# Lecture notes: reading a nanobody interface one variant at a time

Target: Acetolactate synthase 3 regulatory subunit domain protein, from Sphingomonadales: MNDKIRIDFAMAEGAVLRVLGLIERRGYRLCAIGMTEHEDGETASMELEIAARDAGRDLAVLDRQIRRLVGIRAVARFPMPMASAA

Starting nanobody, its residues numbered in order along the chain: QVQLQESGGGLVQTGGSLRLSCKASGRTSSLRVMAWSRQAPGKQREFVASINLSFDSTYYSGSVKGRFTVSRDNAKETVYLQMNDLKPEDSAVYYCAAAGGFFSINSVDSYKYWGRGTQVTVSS

Co-folded model of the target and the binder:
Amino acid sequence: MNDKIRIDFAMAEGAVLRVLGLIERRGYRLCAIGMTEHEDGETASMELEIAARDAGRDLAVLDRQIRRLVGIRAVARFPMPMASAA
Amino acid sequence: QVQLQESGGGLVQTGGSLRLSCKASGRTSSLRVMAWSRQAPGKQREFVASINLSFDSTYYSGSVKGRFTVSRDNAKETVYLQMNDLKPEDSAVYYCAAAGGFFSINSVDSYKYWGRGTQVTVSS
Repeated sequence: MNDKIRIDFAMAEGAVLRVLGLIERRGYRLCAIGMTEHEDGETASMELEIAARDAGRDLAVLDRQIRRLVGIRAVARFPMPMASAA
Repeated sequence: QVQLQESGGGLVQTGGSLRLSCKASGRTSSLRVMAWSRQAPGKQREFVASINLSFDSTYYSGSVKGRFTVSRDNAKETVYLQMNDLKPEDSAVYYCAAAGGFFSINSVDSYKYWGRGTQVTVSS
């Protein structure tokens, strides 16, 4: 059962590798990677399927860590959490 | 192996509509994206639209955004391209394409599987 996350980011040297490296260092396996370069030529999105290697990983922690990386514009998890719960 | 089969092409007047279908068969469980591209005579094949089969997210080239809609059935083995407000410049052979777990959505070079194509002709 894979976790699904979409990341919108500014294209810069090393941006993709910083995101993927963080995910693997935090104990997730990368199962699928889809990338879209937006028409502005400056931003892109990654749609990732990932799987925690061990029980007890908290996707909300990973979400916050990704958001702190330089150039990250948005992170969304799927299915999307309810605003008041989850 | 994955095989892709397009259908639904034809002749239509400017302003008209067509719906294309693409059925995937074979080892389809590894597919993550299905897409449409097109090629007019003397031109390079260009990306048109895609759907990520895991996220149900869609993406469109600027030339078709707002006029074309990509969708899929519940079995996730057939995708559709609804083409509205067709223009003569939309005339082309339309190809279905698919890829597995690593792909760049708007690059035709990243797609591994291709159909034989279906002709769409939009008359003045």

Every structure and every outcome in these notes was computed; none was measured in an assay.

1. The first variant carried N52H/F55P/S57L, all in CDR2. Engagement of the target by this variant was predicted to wane by a large margin, so the starting design remained the running best. In that design, the binder's F55 packed on K4, I5, E47, L48 and F78 of the target, while N52 and S57 each hydrogen-bonded to the target's E47. The model could not place the replacements with confidence. A likely reason is that proline offers far less surface than phenylalanine for covering that patch.

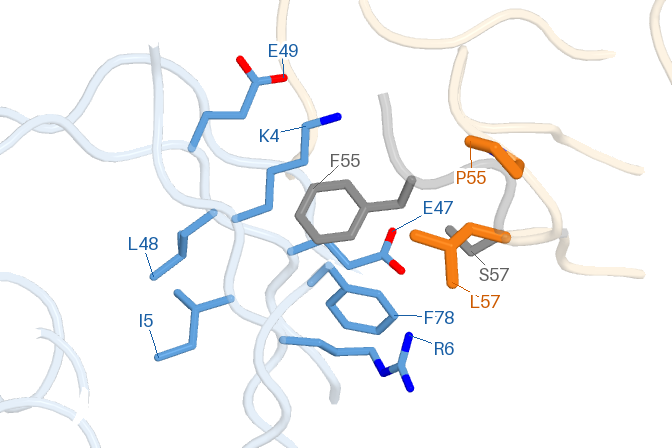
The F55P and S57L mutations laid onto the earlier design's pose, with the old side chains in gray, the new ones in orange and target residues including K4, I5, E47 and F78 in blue. Each close-up shows one of several predicted models, with close polar atoms joined by dashes; the discussion ignores those that don't recur across predictions.

2. Next came F102L/I105Y, both in CDR3. The pair was predicted to be neutral for binding, and it was not carried forward. L102 still packed on the target's I33, as F102 had. I105 had packed on T36 and paired backbone to backbone with M35; Y105 kept both contacts, also packed on G34 and M35, and hydrogen-bonded to E47. The binder's Y59 gained a hydrogen bond to E47 while N52 lost its own. Perhaps that exchange left little net change.

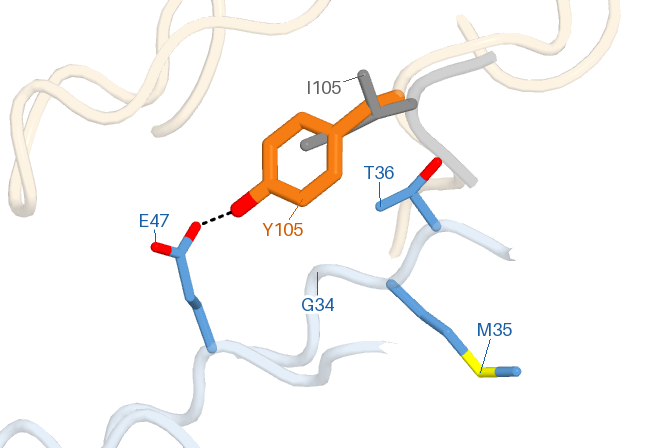
The I105Y mutation beside target residues G34, M35, T36 and E47.

3. Change: R32H/F103I/I105F, one mutation in CDR1 and two in CDR3. Predicted effect on the binder's hold on the target: looser. The running best stayed as it was. There, R32 packed on A32 of the target and formed a salt bridge with E49; F103 packed on G34 and paired through its backbone with I33 and M35; I105 packed on T36 and paired with M35. None of the three new residues had a dependable position. Histidine carries a positive charge less reliably than arginine, which may have weakened the link to E49.

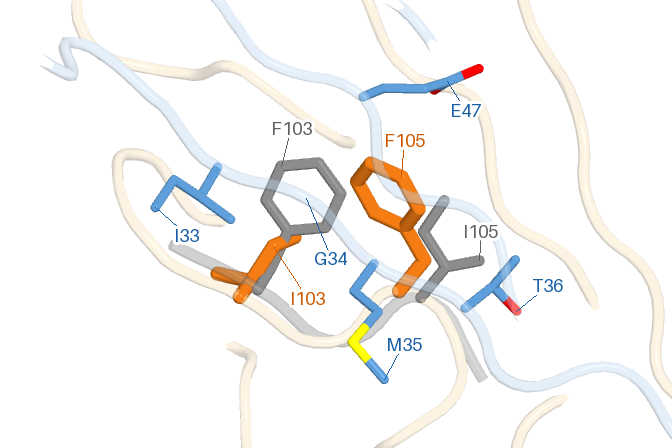
The F103I and I105F mutations beside target residues I33, G34, M35, T36 and E47.

4. R32Y/F55H/I105Q touched CDR1, CDR2 and CDR3 together. Against the target, this variant was predicted to perform far worse than the running best, which therefore did not change. The contacts at stake were R32's salt bridge with E49, F55's broad packing from K4 to F78, and I105's packing on T36. The model reached no trustworthy placement for the new side chains. Tyrosine is neutral, so the charge pairing with E49 would be lost, a probable part of the problem.

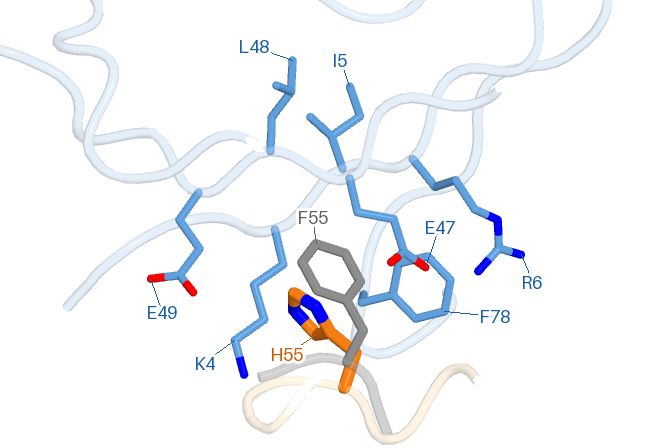
The F55H mutation laid onto the earlier design's pose, near target residues K4, I5, E47, L48 and F78.

5. G101A/F103L changed two CDR3 residues. Engagement of the target was predicted to wane greatly, and the variant was set aside. In the running best, G101 paired backbone to backbone with the target's I33, and F103 did so with I33 and M35 while its ring packed on G34. Neither A101 nor L103 was confidently placed. Both replacements still have a backbone able to pair, so the contacts alone do not explain so large a drop.

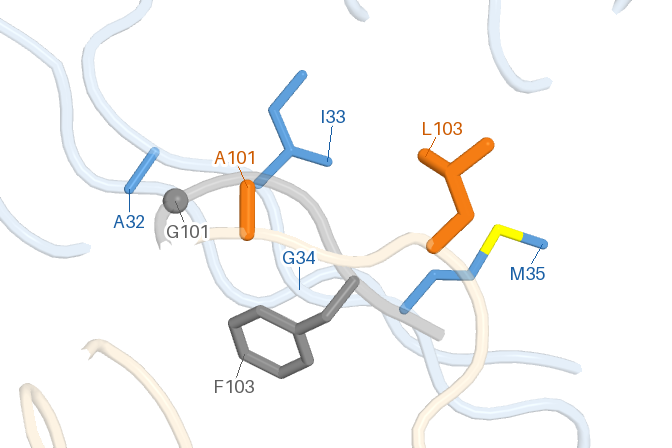
The G101A and F103L mutations laid onto the earlier design's pose, near target residues A32, I33, G34 and M35.

6. F55I/F102M/N106L combined one CDR2 mutation with two in CDR3. It was predicted to be strongly unfavorable for binding, leaving the running best in place. F55 had packed on K4, I5, E47, L48 and F78, F102 had packed on I33, and the side chain of N106 had hydrogen-bonded to the backbone of the target's E37. The replacements' positions were all uncertain. Leucine cannot make N106's side-chain hydrogen bond, which probably counted against the variant, though the three mutations cannot be separated.

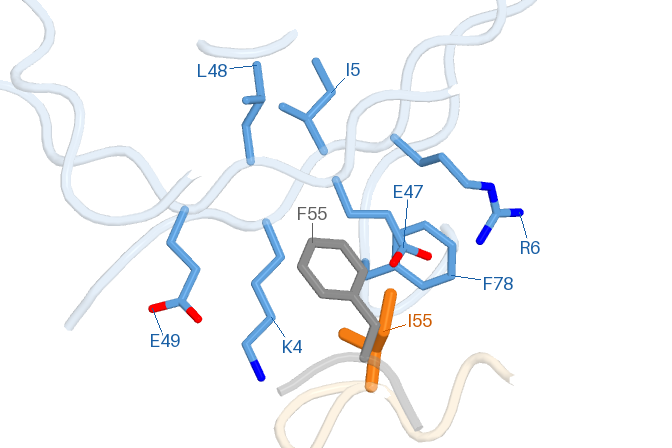
The F55I mutation laid onto the earlier design's pose, near target residues K4, I5, E47, L48 and F78.

7. Change: G101W/S104R/N106T, all in CDR3. Predicted effect on the binder's hold on the target: much looser. Nothing was carried forward. G101 had paired through its backbone with I33, S104 had made only slight contact with M35, and N106 had hydrogen-bonded to the backbone of E37. The model was unsure where any of the new residues would sit. Tryptophan is vastly bulkier than glycine and may have crowded the strand next to it, but this trial does not isolate it.

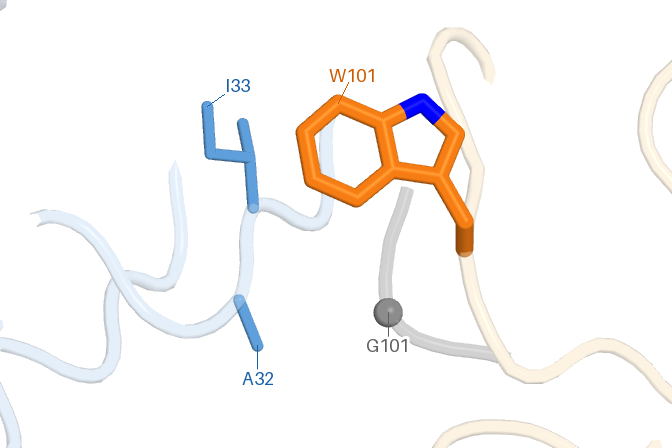
The G101W mutation laid onto the earlier design's pose, near target residues A32 and I33.

8. S54N/F55R altered neighboring residues in CDR2. Against the target, the variant was predicted to perform far worse than the running best, which was kept. S54 had hydrogen-bonded to K4 through its backbone and also to E49, and F55 had packed across K4, I5, E47, L48 and F78. Neither new residue settled into a reliable position. Arginine could in principle attract E47, but it is a charged replacement for a ring that lay against the hydrophobic I5, L48 and F78, a plausible mismatch.

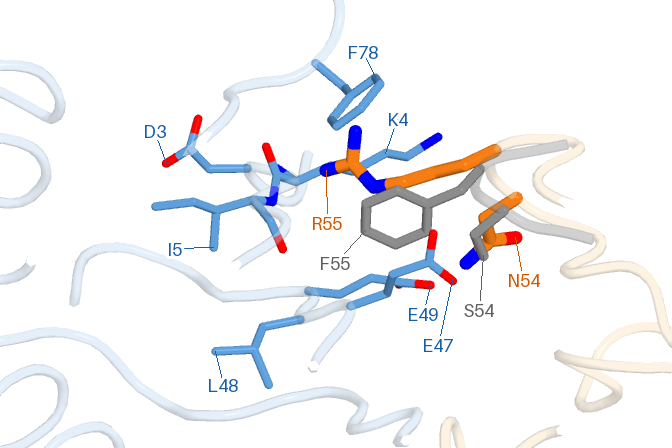
The S54N and F55R mutations laid onto the earlier design's pose, near target residues K4, I5, E47, E49 and F78.

9. Y59A/F103Q paired a CDR2 mutation with one in CDR3. Engagement of the target was predicted to wane sharply, and the running best held. Y59 had packed on the target's T36; F103 had packed on G34 and paired through its backbone with I33 and M35. The modelled positions of A59 and Q103 could not be trusted. Alanine is much smaller than tyrosine and probably leaves T36 poorly covered.

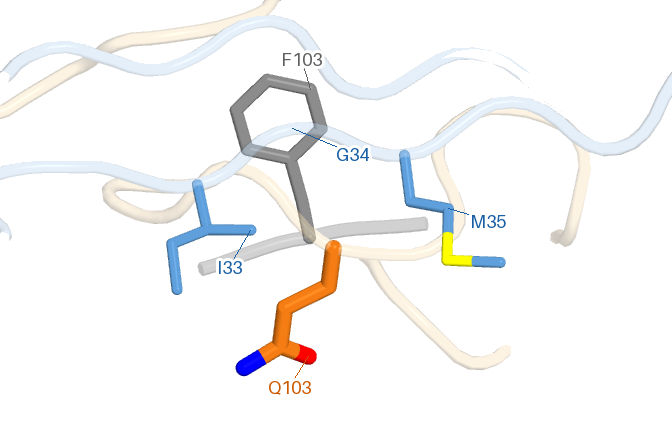
The F103Q mutation laid onto the earlier design's pose, near target residues I33, G34 and M35.

10. G101Q/I105Y/N106R rebuilt part of CDR3. The combination was predicted to be favorable for binding and became the new running best, so all three mutations were carried forward. Q101 kept the backbone pairing with I33 and hydrogen-bonded to the backbone of C31. Y105 packed on G34, M35 and T36, still paired with M35, and hydrogen-bonded to E47. R106 kept N106's bond to the backbone of E37 and added one to T36. Y59 gained a hydrogen bond to E47, while N52 lost its own and R32 no longer packed on A32. Since I105Y had been neutral alongside F102L, the gain may depend on its new partners, but none can be singled out.

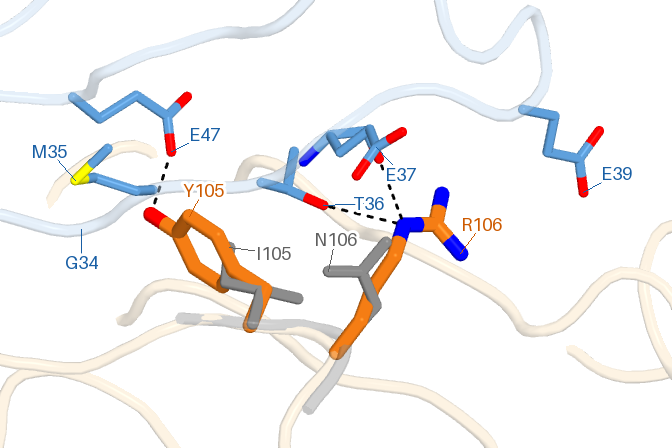
The I105Y and N106R mutations beside target residues G34, M35, T36, E37, E39 and E47.

11. Change: F55Y/Y105N/R106L, made on the new running best. Predicted effect on the binder's hold on the target: far looser. The variant was dropped. F55 had packed on K4, I5, E47 and F78, Y105 had combined its packing with a hydrogen bond to E47, and R106 had bonded to T36 and to the backbone of E37. No replacement had a well-defined pose. Asparagine has no ring to spread over G34, M35 and T36, a probable loss. F55Y was the mildest exchange here, but it was never tested alone.

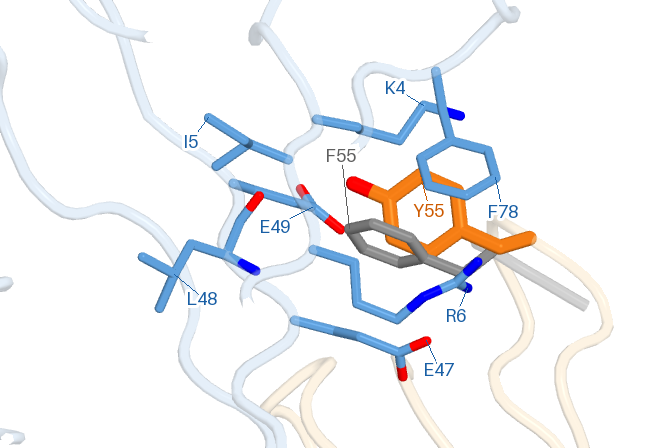
The F55Y mutation laid onto the earlier design's pose, near target residues K4, I5, E47, L48 and F78.

12. S57P/S104Y joined a CDR2 mutation to one in CDR3. Against the target, it was predicted to perform far worse than the running best, which was retained. S57 had hydrogen-bonded to the target's E47, while S104 had only grazed M35. Both new residues were left without a firm placement. Proline's side chain cannot form a hydrogen bond to E47, which may explain part of the decline.

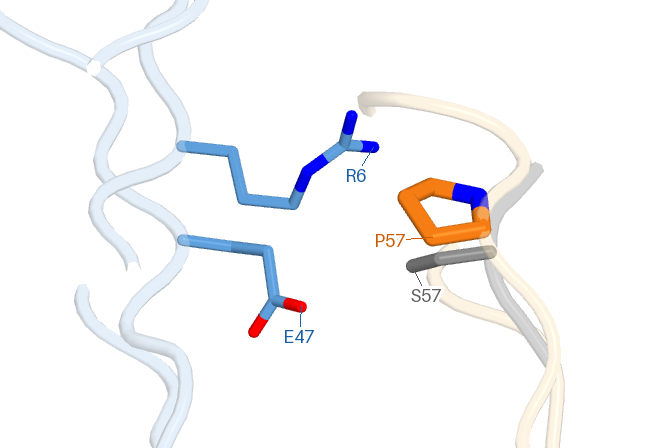
The S57P mutation beside target residues R6 and E47.

13. S54Y/F55D returned to the adjacent pair in CDR2. Engagement of the target was predicted to wane very markedly, with no change to the running best. S54 had bonded to K4 through its backbone and also to E49, and F55 had packed on K4, I5, E47 and F78. The model offered no convincing arrangement for Y54 or D55. Aspartate is negatively charged, like nearby E47, so repulsion is a reasonable suspect.

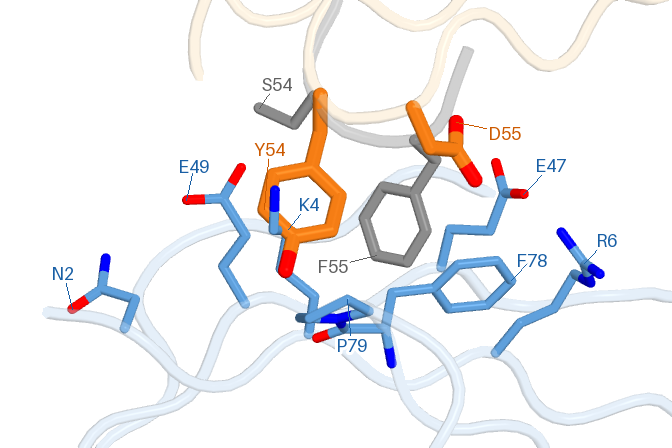
The S54Y and F55D mutations laid onto the earlier design's pose, near target residues K4, E47, E49 and F78.

14. V33A/F103V/S104R combined a CDR1 mutation with two in CDR3. It was predicted to be highly favorable for binding, and all three mutations joined the running best. Neither V33 nor A33 touched the target steadily. V103 kept the backbone pairing with I33 and M35 but gave up F103's packing on G34. R104, like S104, met M35 only lightly. R32 regained its packing on A32 while losing some against E49, and Y105 now packed on E47. These modest shifts do not account for so large a gain, and the mutations were not separated.

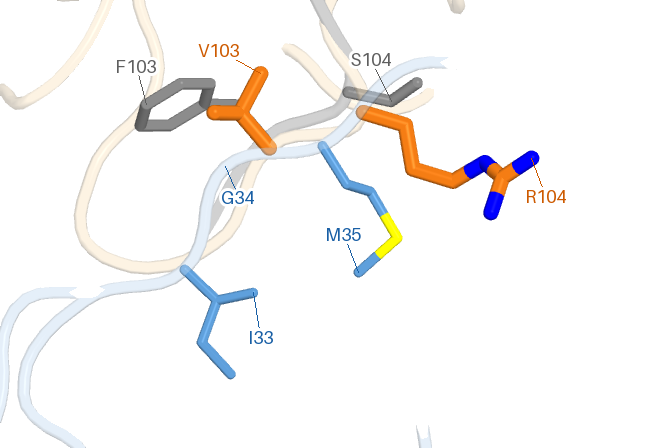
The F103V and S104R mutations beside target residues I33, G34 and M35.

15. Change: F102I/D109R, both in CDR3. Predicted effect on the binder's hold on the target: tighter. Both mutations were carried forward. F102 had packed on the target's I33, whereas I102 made only faint contact there. Neither D109 nor R109 had a steady partner on the target. The direct contacts therefore do not explain the gain. Replacing a negative charge with a positive one might help near a surface rich in glutamates, but that is only a possibility.

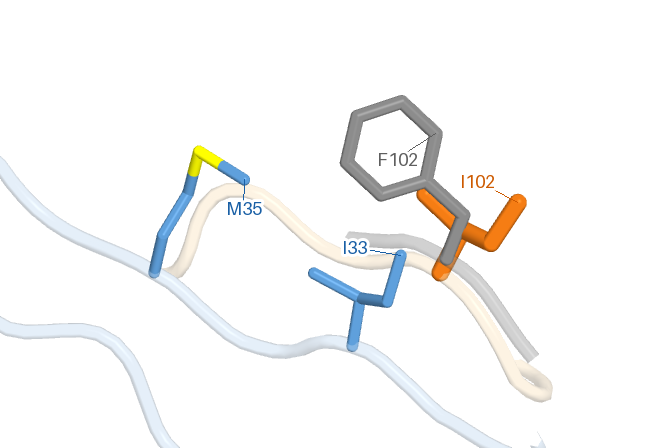
The F102I mutation beside target residues I33 and M35.

16. N52Y/S54Y/R104Y placed tyrosines at two CDR2 positions and one in CDR3. Against the target, the variant was predicted to perform far worse than the running best, which stood. Y52 packed on E47, where N52 had made slight contact. Y54 packed on K4 but lost S54's hydrogen bonds to K4 and E49. Y104 packed on M35, as R104 had, and also reached T36 and the backbone of E37. F55 shifted too, gaining R6, A76 and R77 and losing L48. The added packing evidently did not compensate, perhaps because polar bonds at position 54 were given up.

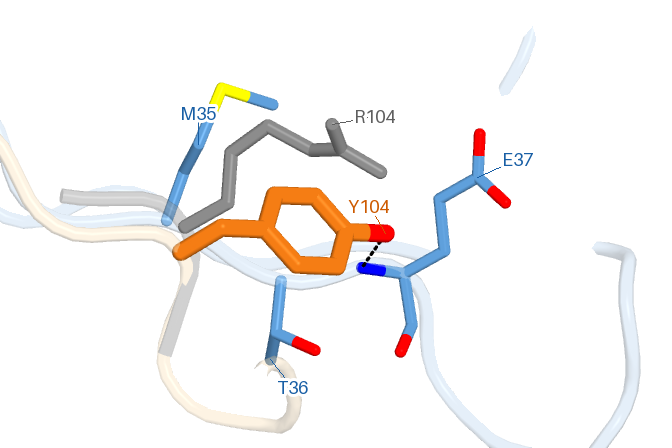
The R104Y mutation beside target residues M35, T36 and E37.

17. S57K/Y59F altered two CDR2 residues facing E47. Engagement of the target was predicted to wane substantially, so the running best was unchanged. S57 had hydrogen-bonded to E47, and Y59 had done the same while packing on T36. Neither K57 nor F59 was placed with any certainty. Lysine's charge is opposite to that of E47, yet this did not rescue the variant. Phenylalanine lacks the hydroxyl group that lets tyrosine hydrogen-bond, one likely cost.

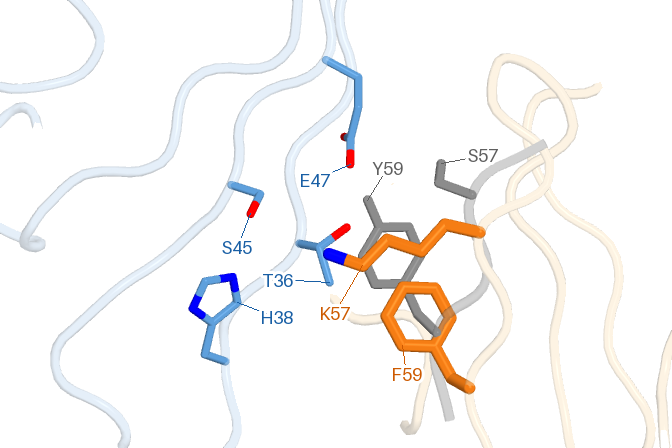
The S57K and Y59F mutations beside target residues T36, H38, S45 and E47.

18. Y59W/V103F/R106T spanned CDR2 and CDR3. It was predicted to be severely unfavorable for binding and was not adopted. W59 packed on T36 and E47 but lost Y59's hydrogen bond to E47. F103 kept the backbone pairing with I33 and M35 and packed on G34 again. R106 had bonded to T36 and the backbone of E37 and formed a salt bridge with E39; T106 only brushed T36. N52 gained a hydrogen bond to E47 and K65 a salt bridge with E39, while G62 lost its backbone bond to E39. Threonine is short and uncharged, so losing R106's contacts is a plausible cause, though not an isolated one.

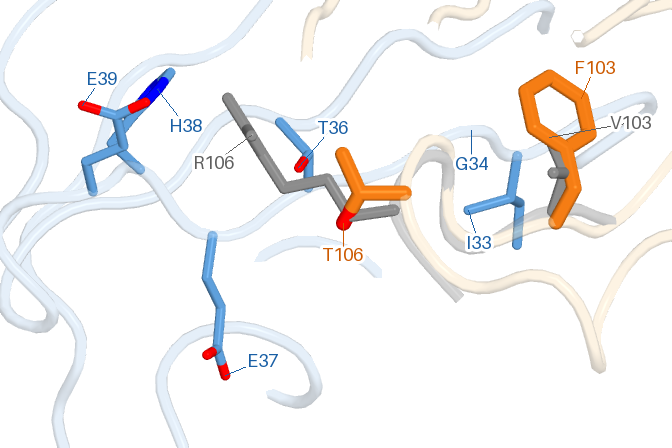
The V103F and R106T mutations beside target residues I33, G34, T36, E37 and E39.

The overall best was therefore the variant from paragraph 15, carrying V33A, G101Q, F102I, F103V, S104R, I105Y, N106R and D109R. It was predicted to bind far better than the starting design.

Final design: QVQLQESGGGLVQTGGSLRLSCKASGRTSSLRAMAWSRQAPGKQREFVASINLSFDSTYYSGSVKGRFTVSRDNAKETVYLQMNDLKPEDSAVYYCAAAGQIVRYRSVRSYKYWGRGTQVTVSS

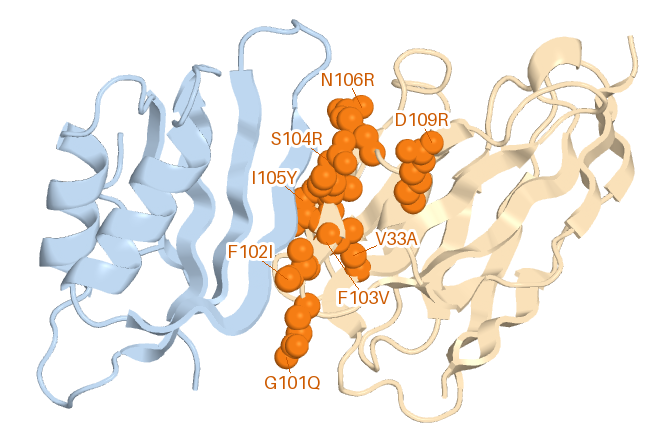
The whole final complex, with the target in pale blue, the binder in pale orange and the side chains that differ from the start as orange spheres.

What this target wants from a binder, as far as the predictions show, is an aromatic anchor, well-placed polar groups and a CDR3 that pairs with its strand. The anchor is F55, over K4, I5, E47, L48 and F78. Proline, histidine, isoleucine, arginine, tyrosine and aspartate all appeared there in losing variants, always with other mutations, so keeping phenylalanine is the favored choice.

Around it, the predictions favor small, polar serines at 54 and 57 and tyrosine at 59, which packs on T36 and hydrogen-bonds to E47. Arginine at 32 suits E49 by charge. Every replacement tried at these positions lost, though never alone.

In CDR3, backbone pairing with I33 and M35 runs through positions 101, 103 and 105. Glutamine at 101 and valine at 103 belong to the best design, while alanine or tryptophan at 101 and isoleucine, leucine or glutamine at 103 came with losses. Tyrosine is favored at 105 and arginine at 106, where it meets T36, E37 and E39; leucine and threonine at 106 each failed in two different backgrounds. Arginine at 104 lost in one combination and won in another, so its value seems to depend on its neighbors. The benefits of V33A, F102I and D109R remain unexplained by contacts.

The predictions advise against trading the anchor for a smaller or charged side chain, giving up polar partners of the glutamates, or assuming that more packing means tighter binding.